Mutating a helical minibinder against a Pyrococcus HEPN domain protein

The target, a HEPN domain-containing protein from Pyrococcus: MPSRAERVNQMNPSKFIQKLKEFVVSKNYELDEVFIRRAISALYFSLFIFWANKKYFLENRPGQGSNQDYFPFRMFLQDMISSALDREIIFLHVYRVASDHYALNPTIVKIYGEEKRIIGKKKIEVKIDREALKKAIDSAEEILKALTNEDFSN

The starting design, a 65-residue minibinder: MKEEKKKELKKVLAKLFKENVKAELRFFKDFESSTKNPSHKKLIKEEIKVSKKDPEKFMKQLEKL

Co-folded model of the target and the binder:
């Protein structure tokens, strides 16, 4: 039977990012906020699941010994910041929160708890539009590039 | 862009979105079942509830583009 990591690892972040980029860059499509929100959320989670397969499950198995990080989202955020991808991951993290947890047309995302300490801000202004999706795609490409290099084997 | 290529790109993208939603739900359900921490279980259940979208409604919207 395939392991949990093998099942999660079947996600295809490279092709999704490429096709989404083609769709957005073509300018042949009017994008509404619902599409943009779903796209940003999918960008974030495709990268998160890819990262989890390559690093989180090898280092911090659920129930095995990582007593300081209960949620892999915080580890993903910290790991990307440690890899000098702070602008990219903070943008994706905040816009994913806006996309999944806020009512339409949000203007501010509030940052709570440990994420406030890691990000260094208690609120961040947002605007969910075509330019935000373009920036999310660019950020996702930079993160995927780092995740596919050998930097994460150390 | 030709209308045939536009339709094909939308088809491929719709399929990839469906695959992403399935993988996200599978990941969260697997994580929920394996964690021993009750507060983590609660947060994961909320993520599943919030992240659960109506994929058929979304696909219909994508076809309109």
């Amino acid at each position: 039977m395939p392991s949990r990591a093998e099942r999660v690892n079947q996600m295809n972040p490279s092709k999704f990012i490429q096709k989404l980029k083609e769709f957005v860059v073509s300018k042949n499509y009017e994008l509404d906020e619902v599409f943009i929100r779903r796209a940003i959320s999918a960008l974030y989670f495709s990268l998160f699941i890819f990262w989890a397969n390559k690093k989180y499950f090898l280092e911090n198995r659920p129930g095995q010994g990582s007593n300081q990080d209960y949620f892999p989202f915080r580890m993903f955020l910290q790991d990307m910041i440690s890899s000098a991808l702070d602008r990219e991951i903070i943008f994706l993290h905040v816009y994913r929160v806006a996309s999944d947890h806020y009512a339409l047309n949000p203007t501010i995302v509030k940052i709570y708890g440990e994420e406030k300490r890691i990000i260094g801000k208690k609120k961040i202004e947002v605007k969910i539009d075509r330019e935000a999706l373009k920036k999310a795609i660019d950020s996702a490409e930079e993160i995927l590039k780092a995740l596919t290099n050998e930097d994460f084997s150390n | 862009m030709k209308e045939e290529k536009k339709k094909e790109l939308k088809k491929v993208l719709a399929k990839l979105f469906k695959e992403n939603v399935k993988a996200e739900l599978r990941f969260f359900k697997d994580f929920e079942s394996s964690t021993k921490n009750p507060s983590h279980k609660k947060l994961i259940k909320e993520e599943i509830k919030v992240s659960k979208k109506d994929p058929e409604k979304f696909m219909k919207q994508l076809e309109k583009l």

The binder lays two helices across a largely helical site. At one end the target presents Phe16, Phe23 and Phe35, and at the other Phe45, Phe48, Phe71 and Phe73, with the polar Arg38, Arg96, Asp100 and His101 alongside. Every structure and every statement about binding here comes from computational prediction, not from measurement. Each variant is built on and compared with the reference, the best design so far, which is initially the starting design. Mutations are always in the binder.

1. p.Glu24Asp shortens a helix 1 glutamate that lies against target Phe45. The variant underperforms badly in silico and cannot be placed reliably on the target. Since the charge is unchanged, the loss may reflect aspartate's shorter reach or its poorer fit in a helix.

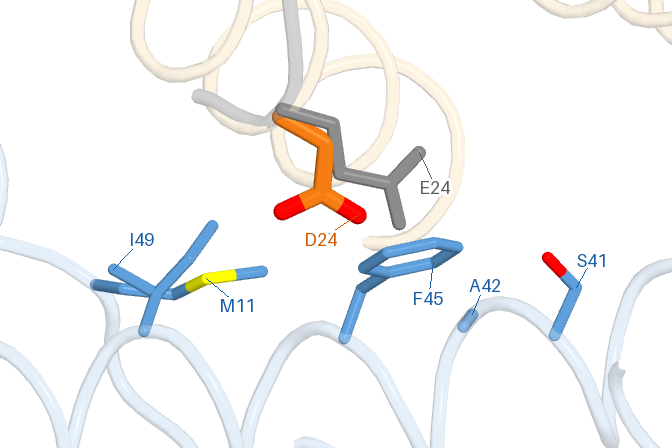
p.Glu24Asp overlaid on the reference pose near target Phe45, with the old side chain gray, the new one orange and target residues blue. Only one of the repeated predictions is pictured each time, with dashes for its possible hydrogen bonds; the description keeps to bonds found in a majority of the models.

2. p.Glu24Gln, p.Glu47Gln and p.Phe58Lys come together. Glu24 touches target Phe45. In helix 2, Glu47 rests on target Phe73, pairs with Arg96 and hydrogen-bonds to His101, while Phe58 lies against target Phe35 and Arg38. Much weaker binding is predicted, with no dependable binding mode. Losing the salt bridge or putting lysine beside an arginine could each be costly, but the effects cannot be separated.

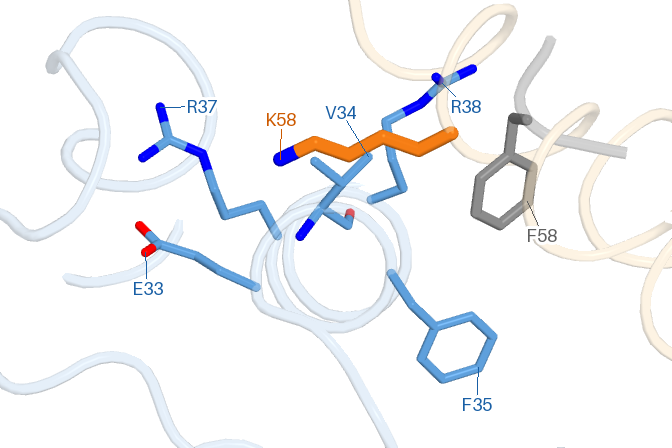
p.Phe58Lys overlaid on the reference pose near target Phe35 and Arg38.

3. p.Leu9Ala, p.Asp30Glu and p.Asp54Glu span both helices. Leu9 sits against target Lys19, Glu22 and Phe23, Asp30 engages target Arg4 and Arg7, and Asp54 grazes target Arg38. The combination is expected to hurt. Glu54 now leans on that arginine, but Ala9 hardly reaches target Phe23 and Glu30 has no lasting partner. The lost packing and polar contacts probably outweigh the gains.

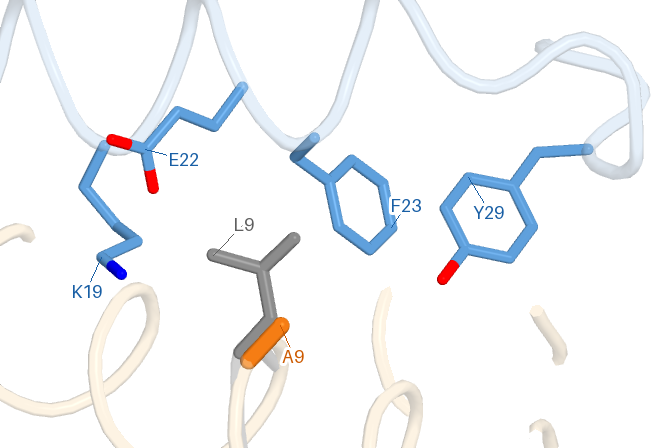
p.Leu9Ala beside target Lys19, Glu22 and Phe23.

4. p.Leu43Phe enlarges a helix 2 leucine that contacts target Phe71. It is predicted to be harmless but no improvement, so the reference keeps leucine. The ring reaches both Phe71 and Phe73 of the target, which suggests there is room here but little to gain by filling it.

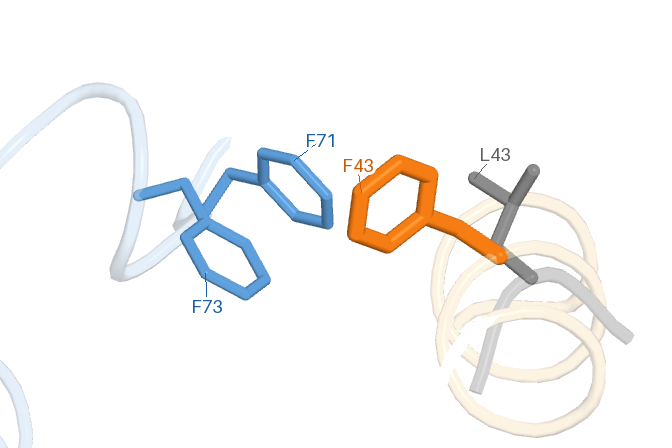
p.Leu43Phe with target Phe71 and Phe73.

5. The mutations are p.Asn20Glu, p.Phe31Met and p.Glu47Asp. In helix 1, Asn20 brushes target Met11, Phe16 and Ala42, and Phe31 nestles against target Pro62, Phe71 and Pro72; Glu47 holds the salt bridge to target Arg96. The set is predicted to be very harmful and leaves the binder's placement uncertain. A charge in greasy surroundings, a missing ring and a shortened acid are all plausible causes.

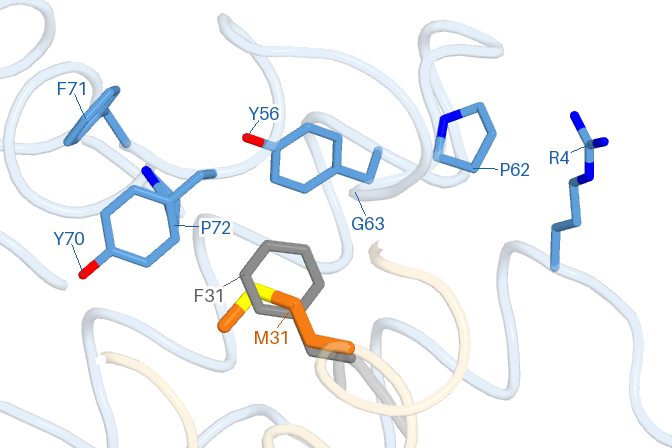
p.Phe31Met near target Pro62, Phe71 and Pro72.

6. p.Asn20Ile alone replaces the asparagine that skims target Met11, Phe16 and Ala42. This variant outperforms the reference in silico and takes its place. Ile20 settles against all three residues and also reaches target Phe45 and Ser46. A branched hydrocarbon likely fills this mostly nonpolar hollow better than an amide, which must give up water to be buried.

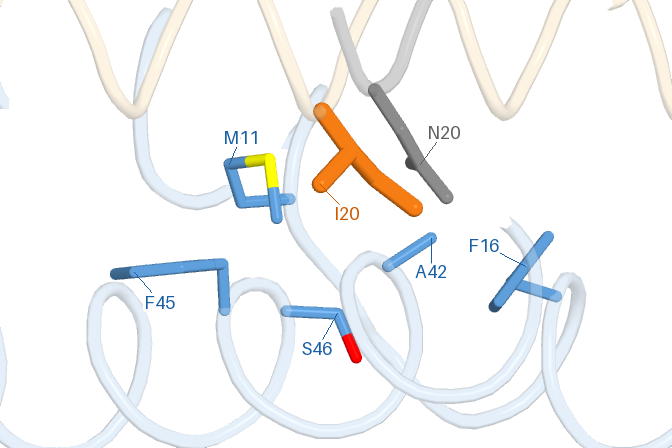
p.Asn20Ile among target Met11, Phe16, Ala42, Phe45 and Ser46.

7. p.Phe27Gln and p.Phe28Arg in helix 1 accompany p.Lys53Tyr in helix 2. Phe27 contacts target Phe48, Ile49, Ala52 and Pro72, Phe28 meets target Phe45 and Phe73, and Lys53 hydrogen-bonds to target Ser41. The variant is predicted to bind far more weakly, and no convincing complex emerges. Polar side chains facing an aromatic surface are the likeliest explanation, though the tyrosine may contribute.

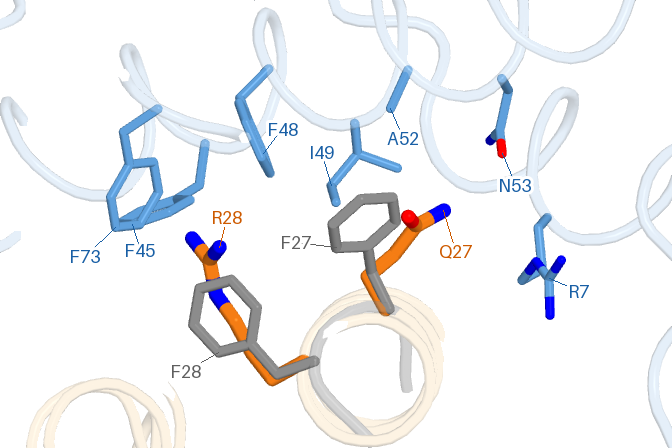
p.Phe27Gln and p.Phe28Arg overlaid on the reference pose near target Phe45, Phe48, Ile49 and Phe73.

8. p.Glu19Gln neutralizes a helix 1 residue with only a glancing contact to target Met11. Predicted binding is essentially unchanged, and the mutation is not kept. Gln19 is just as peripheral, so the charge here seems to matter little.

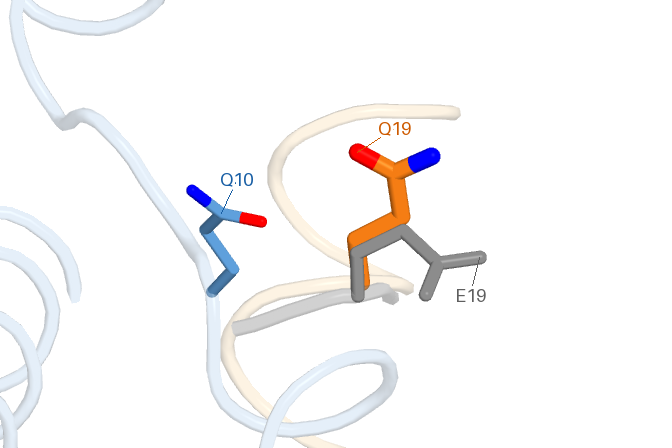
p.Glu19Gln near target Gln10.

9. p.Ser34Gln, p.Gln61Ala and p.Leu65Glu are combined. Ser34 in helix 1 has no regular partner, Gln61 in helix 2 touches target Val34, and the terminal Leu65 lies on target Phe23, Leu31 and Phe35. Together they are expected to help, and all three enter the reference. Gln34 brushes target Pro62 and Gly63, and Ala61 fits against target Val34 and Phe35. Glu65 still touches target Phe23 and adds backbone-mediated hydrogen bonds with Lys27 and Asp32. A better-seated C-terminus may be responsible, but no single mutation can take the credit.

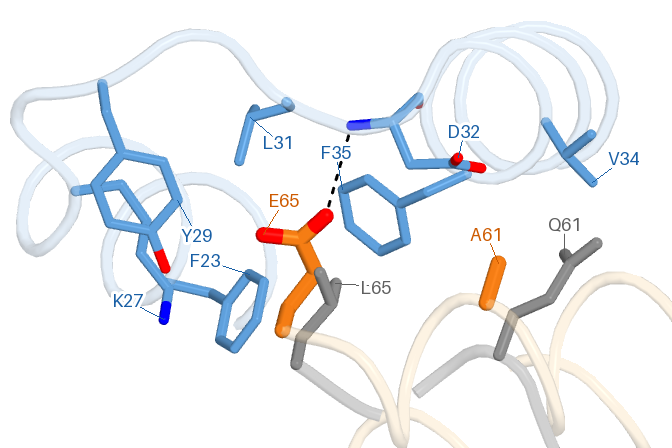
p.Leu65Glu and p.Gln61Ala with target Phe23, Lys27, Asp32, Val34 and Phe35.

10. p.Glu24Arg reverses the charge of the residue lying on target Phe45. In silico it underperforms by a wide margin. Arg24 hydrogen-bonds to target Ser41 but comes close to target Arg38, and the binder shifts, its His40 and Leu43 leaving target Phe71. Repulsion may contribute, although the aspartate result suggests that glutamate's shape matters as well as its charge.

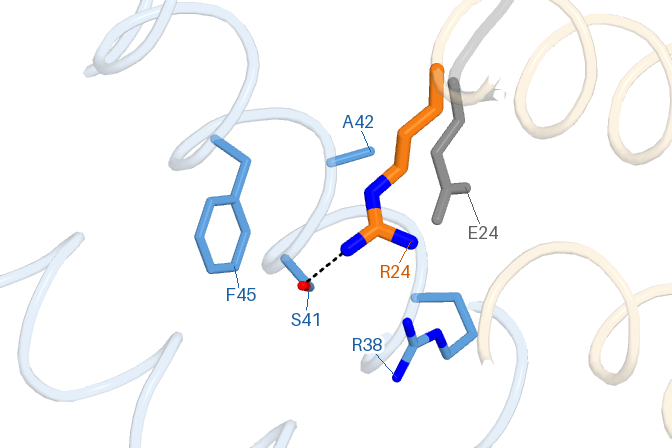
p.Glu24Arg near target Arg38, Ser41 and Phe45, with the reference binder overlaid on the variant's pose.

11. p.Ile20Ser, p.Arg26Glu and p.Glu47Gln alter the isoleucine in the hollow by target Phe16, a helix 1 arginine with no persistent contact, and the glutamate paired with target Arg96. They are expected to hurt severely, and the model finds no trustworthy arrangement. Serine probably underfills the hollow, and glutamine cannot form the salt bridge, but the share of each mutation is unknown.

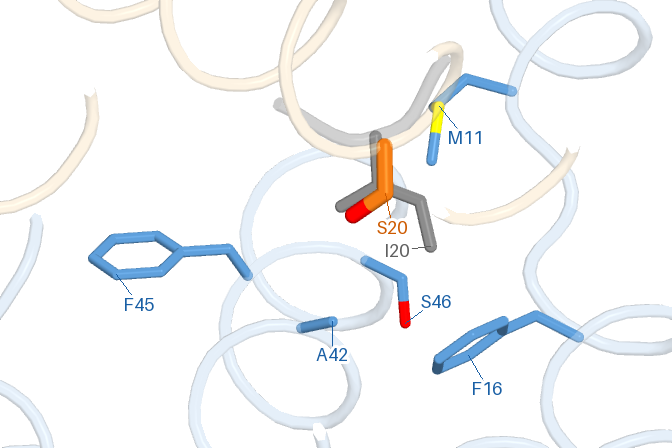
p.Ile20Ser overlaid on the reference pose among target Met11, Phe16 and Phe45.

12. Next come p.Thr35Ile, p.Leu62Val and p.Glu65His. Thr35, in the connecting loop, makes no stable contact; Leu62 in helix 2 rests on target Phe23 and Phe35; Glu65 touches target Phe23 and bonds to Lys27 and Asp32. Binding is predicted to be much weaker. Ile35 remains unengaged, Val62 loses target Phe23, and His65 lies on target Phe23, Leu31 and Phe35 without the earlier hydrogen bonds. That points tentatively to the C-terminal pair.

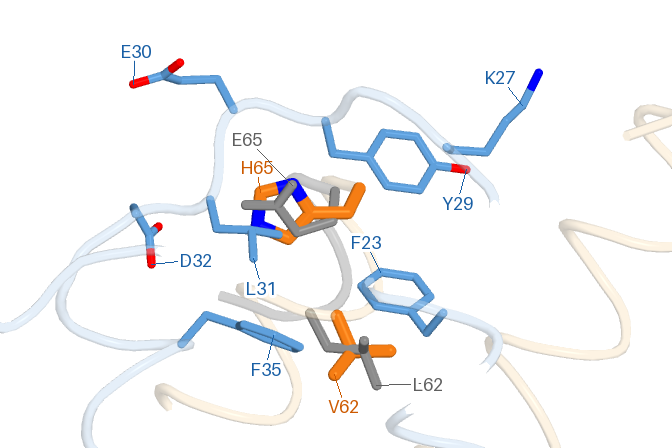
p.Glu65His and p.Leu62Val beside target Phe23, Lys27, Asp32 and Phe35.

13. p.Asp54His replaces a helix 2 aspartate that, in this reference, forms a salt bridge with target Arg38 but also sits near target Asp100. The mutation is predicted to be helpful and is carried forward. His54 lies against the arginine and hydrogen-bonds to both residues. Histidine can donate and accept hydrogen bonds, so it plausibly suits this mixed-charge patch while removing the repulsion between acids.

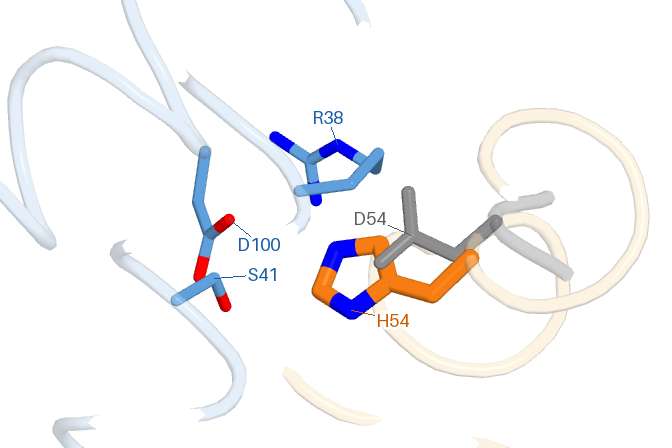
p.Asp54His with target Arg38, Ser41 and Asp100.

14. p.Ile20His puts an imidazole where isoleucine contacts target Met11, Phe16, Ala42, Phe45 and Ser46. The variant underperforms heavily in silico. His20 touches target Met11, Pro13 and Phe16 and gives up the helix bearing Ala42, Phe45 and Ser46. A flat, polar ring apparently cannot fill the hollow as isoleucine does.

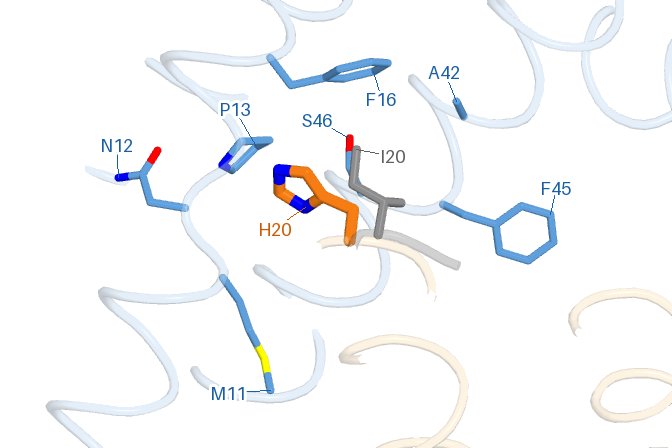
p.Ile20His near target Met11, Pro13, Phe16 and Phe45.

15. p.Ile20Thr changes the same residue, between target Phe16 and Phe45, while preserving its beta branch. This is predicted to be strongly harmful. Thr20 retains only target Met11 and Ser46. Taken with asparagine and histidine, it suggests that the hollow needs nonpolar bulk and that branching alone is not enough.

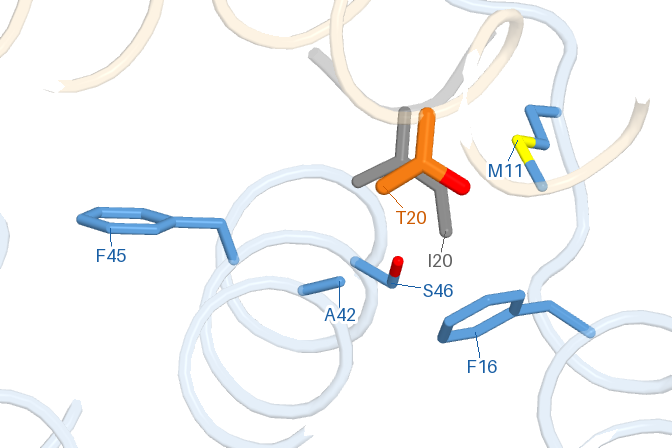
p.Ile20Thr with target Met11, Phe16, Phe45 and Ser46.

16. p.Phe17Leu trims a helix 1 side chain that lies against target Arg38 and Ala42. It is expected neither to help nor to hurt, and the reference stands. Leu17 keeps only the alanine contact, while binder His54 gains a hydrogen bond to target Ser41 and binder Lys64 pairs with target Asp32. Either the ring is dispensable or these gains offset its loss.

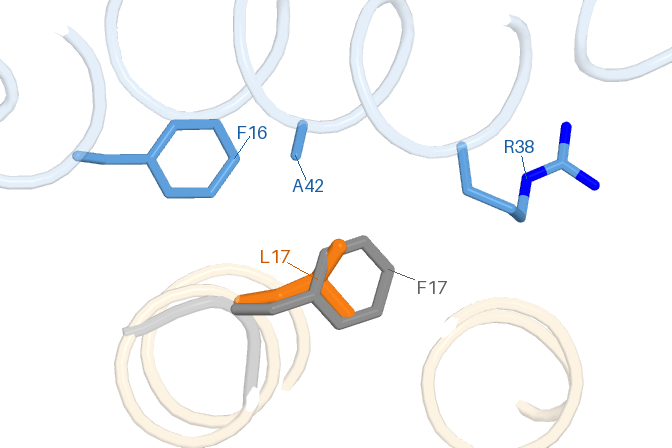
p.Phe17Leu beside target Phe16, Arg38 and Ala42.

17. p.Lys36Gly removes a loop side chain that just reaches target Gly63. The variant performs about like the reference in silico and is not adopted. Gly36 makes a backbone hydrogen bond to target Asp69, but such a bond in a loop may be worth little against competing water.

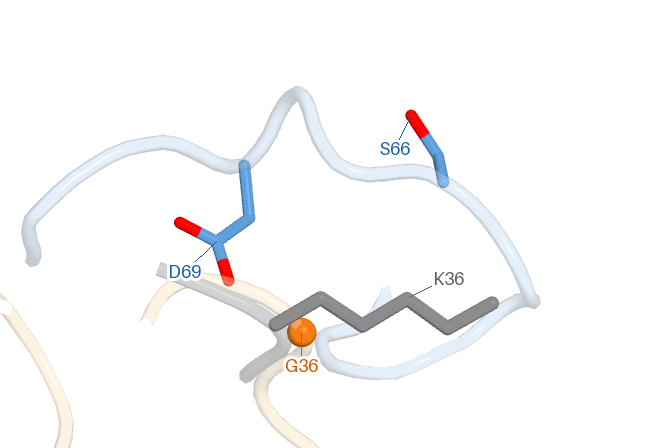
p.Lys36Gly near target Ser66 and Asp69.

18. p.Leu13Val shortens a helix 1 leucine set among target Phe16, Lys19, Leu20 and Phe23. The prediction is weaker binding. Val13 keeps the other partners but no longer reaches target Phe16, and binder Phe27 loses target Ile49 and Tyr56. Looser packing, perhaps with valine's lower helix preference, is a reasonable explanation.

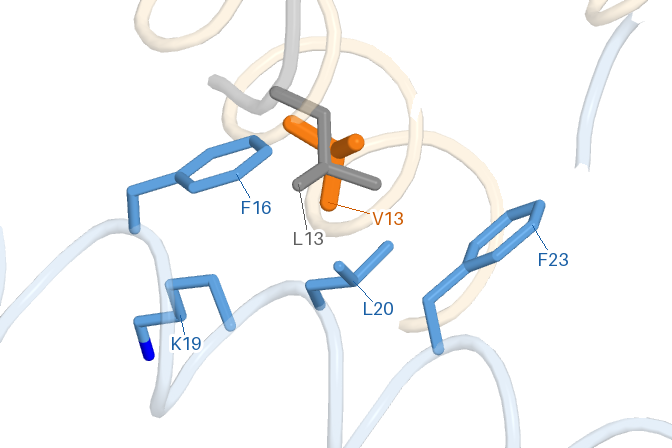
p.Leu13Val among target Phe16, Lys19, Leu20 and Phe23.

The best design is variant 13, which carries p.Asn20Ile, p.Ser34Gln, p.Asp54His, p.Gln61Ala and p.Leu65Glu. It far outperforms the starting design in silico, and its interface is modelled with confidence.

Its sequence: MKEEKKKELKKVLAKLFKEIVKAELRFFKDFESQTKNPSHKKLIKEEIKVSKKHPEKFMKALEKE

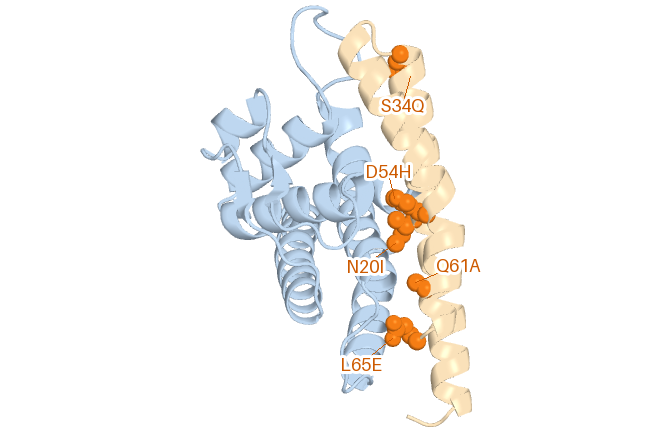
The final complex, with the target pale blue, the binder pale orange and the side chains that differ from the start as orange spheres.

The predictions favor a binder with a well-filled hydrophobic stripe along helix 1. The clearest case is Ile20, in the hollow between target Met11, Phe16 and Phe45, where asparagine, histidine and threonine all do worse. Binder position 13 likewise prefers leucine to valine. Binder Leu9, Phe27, Phe28 and Phe31, with Phe58 and Leu62 on helix 2, cover the target's aromatic patches and look worth keeping, though they are tested only in combinations.

Among the binder's polar positions, the predictions favor glutamate over aspartate or arginine at 24, and histidine at 54 to bridge target Arg38 and Asp100. Grouped mutations also support, less directly, Glu47 opposite target Arg96 and the combination of Gln34, a small Ala61 and a hydrogen-bonded Glu65. Binder positions 17 and 43 accept either leucine or phenylalanine, and 19 and 36 tolerate the substitutions tried. The changes to avoid, on this computed evidence, are shrinking the closely fitted hydrophobic residues, making them polar, and bringing a new positive charge up to target Arg38.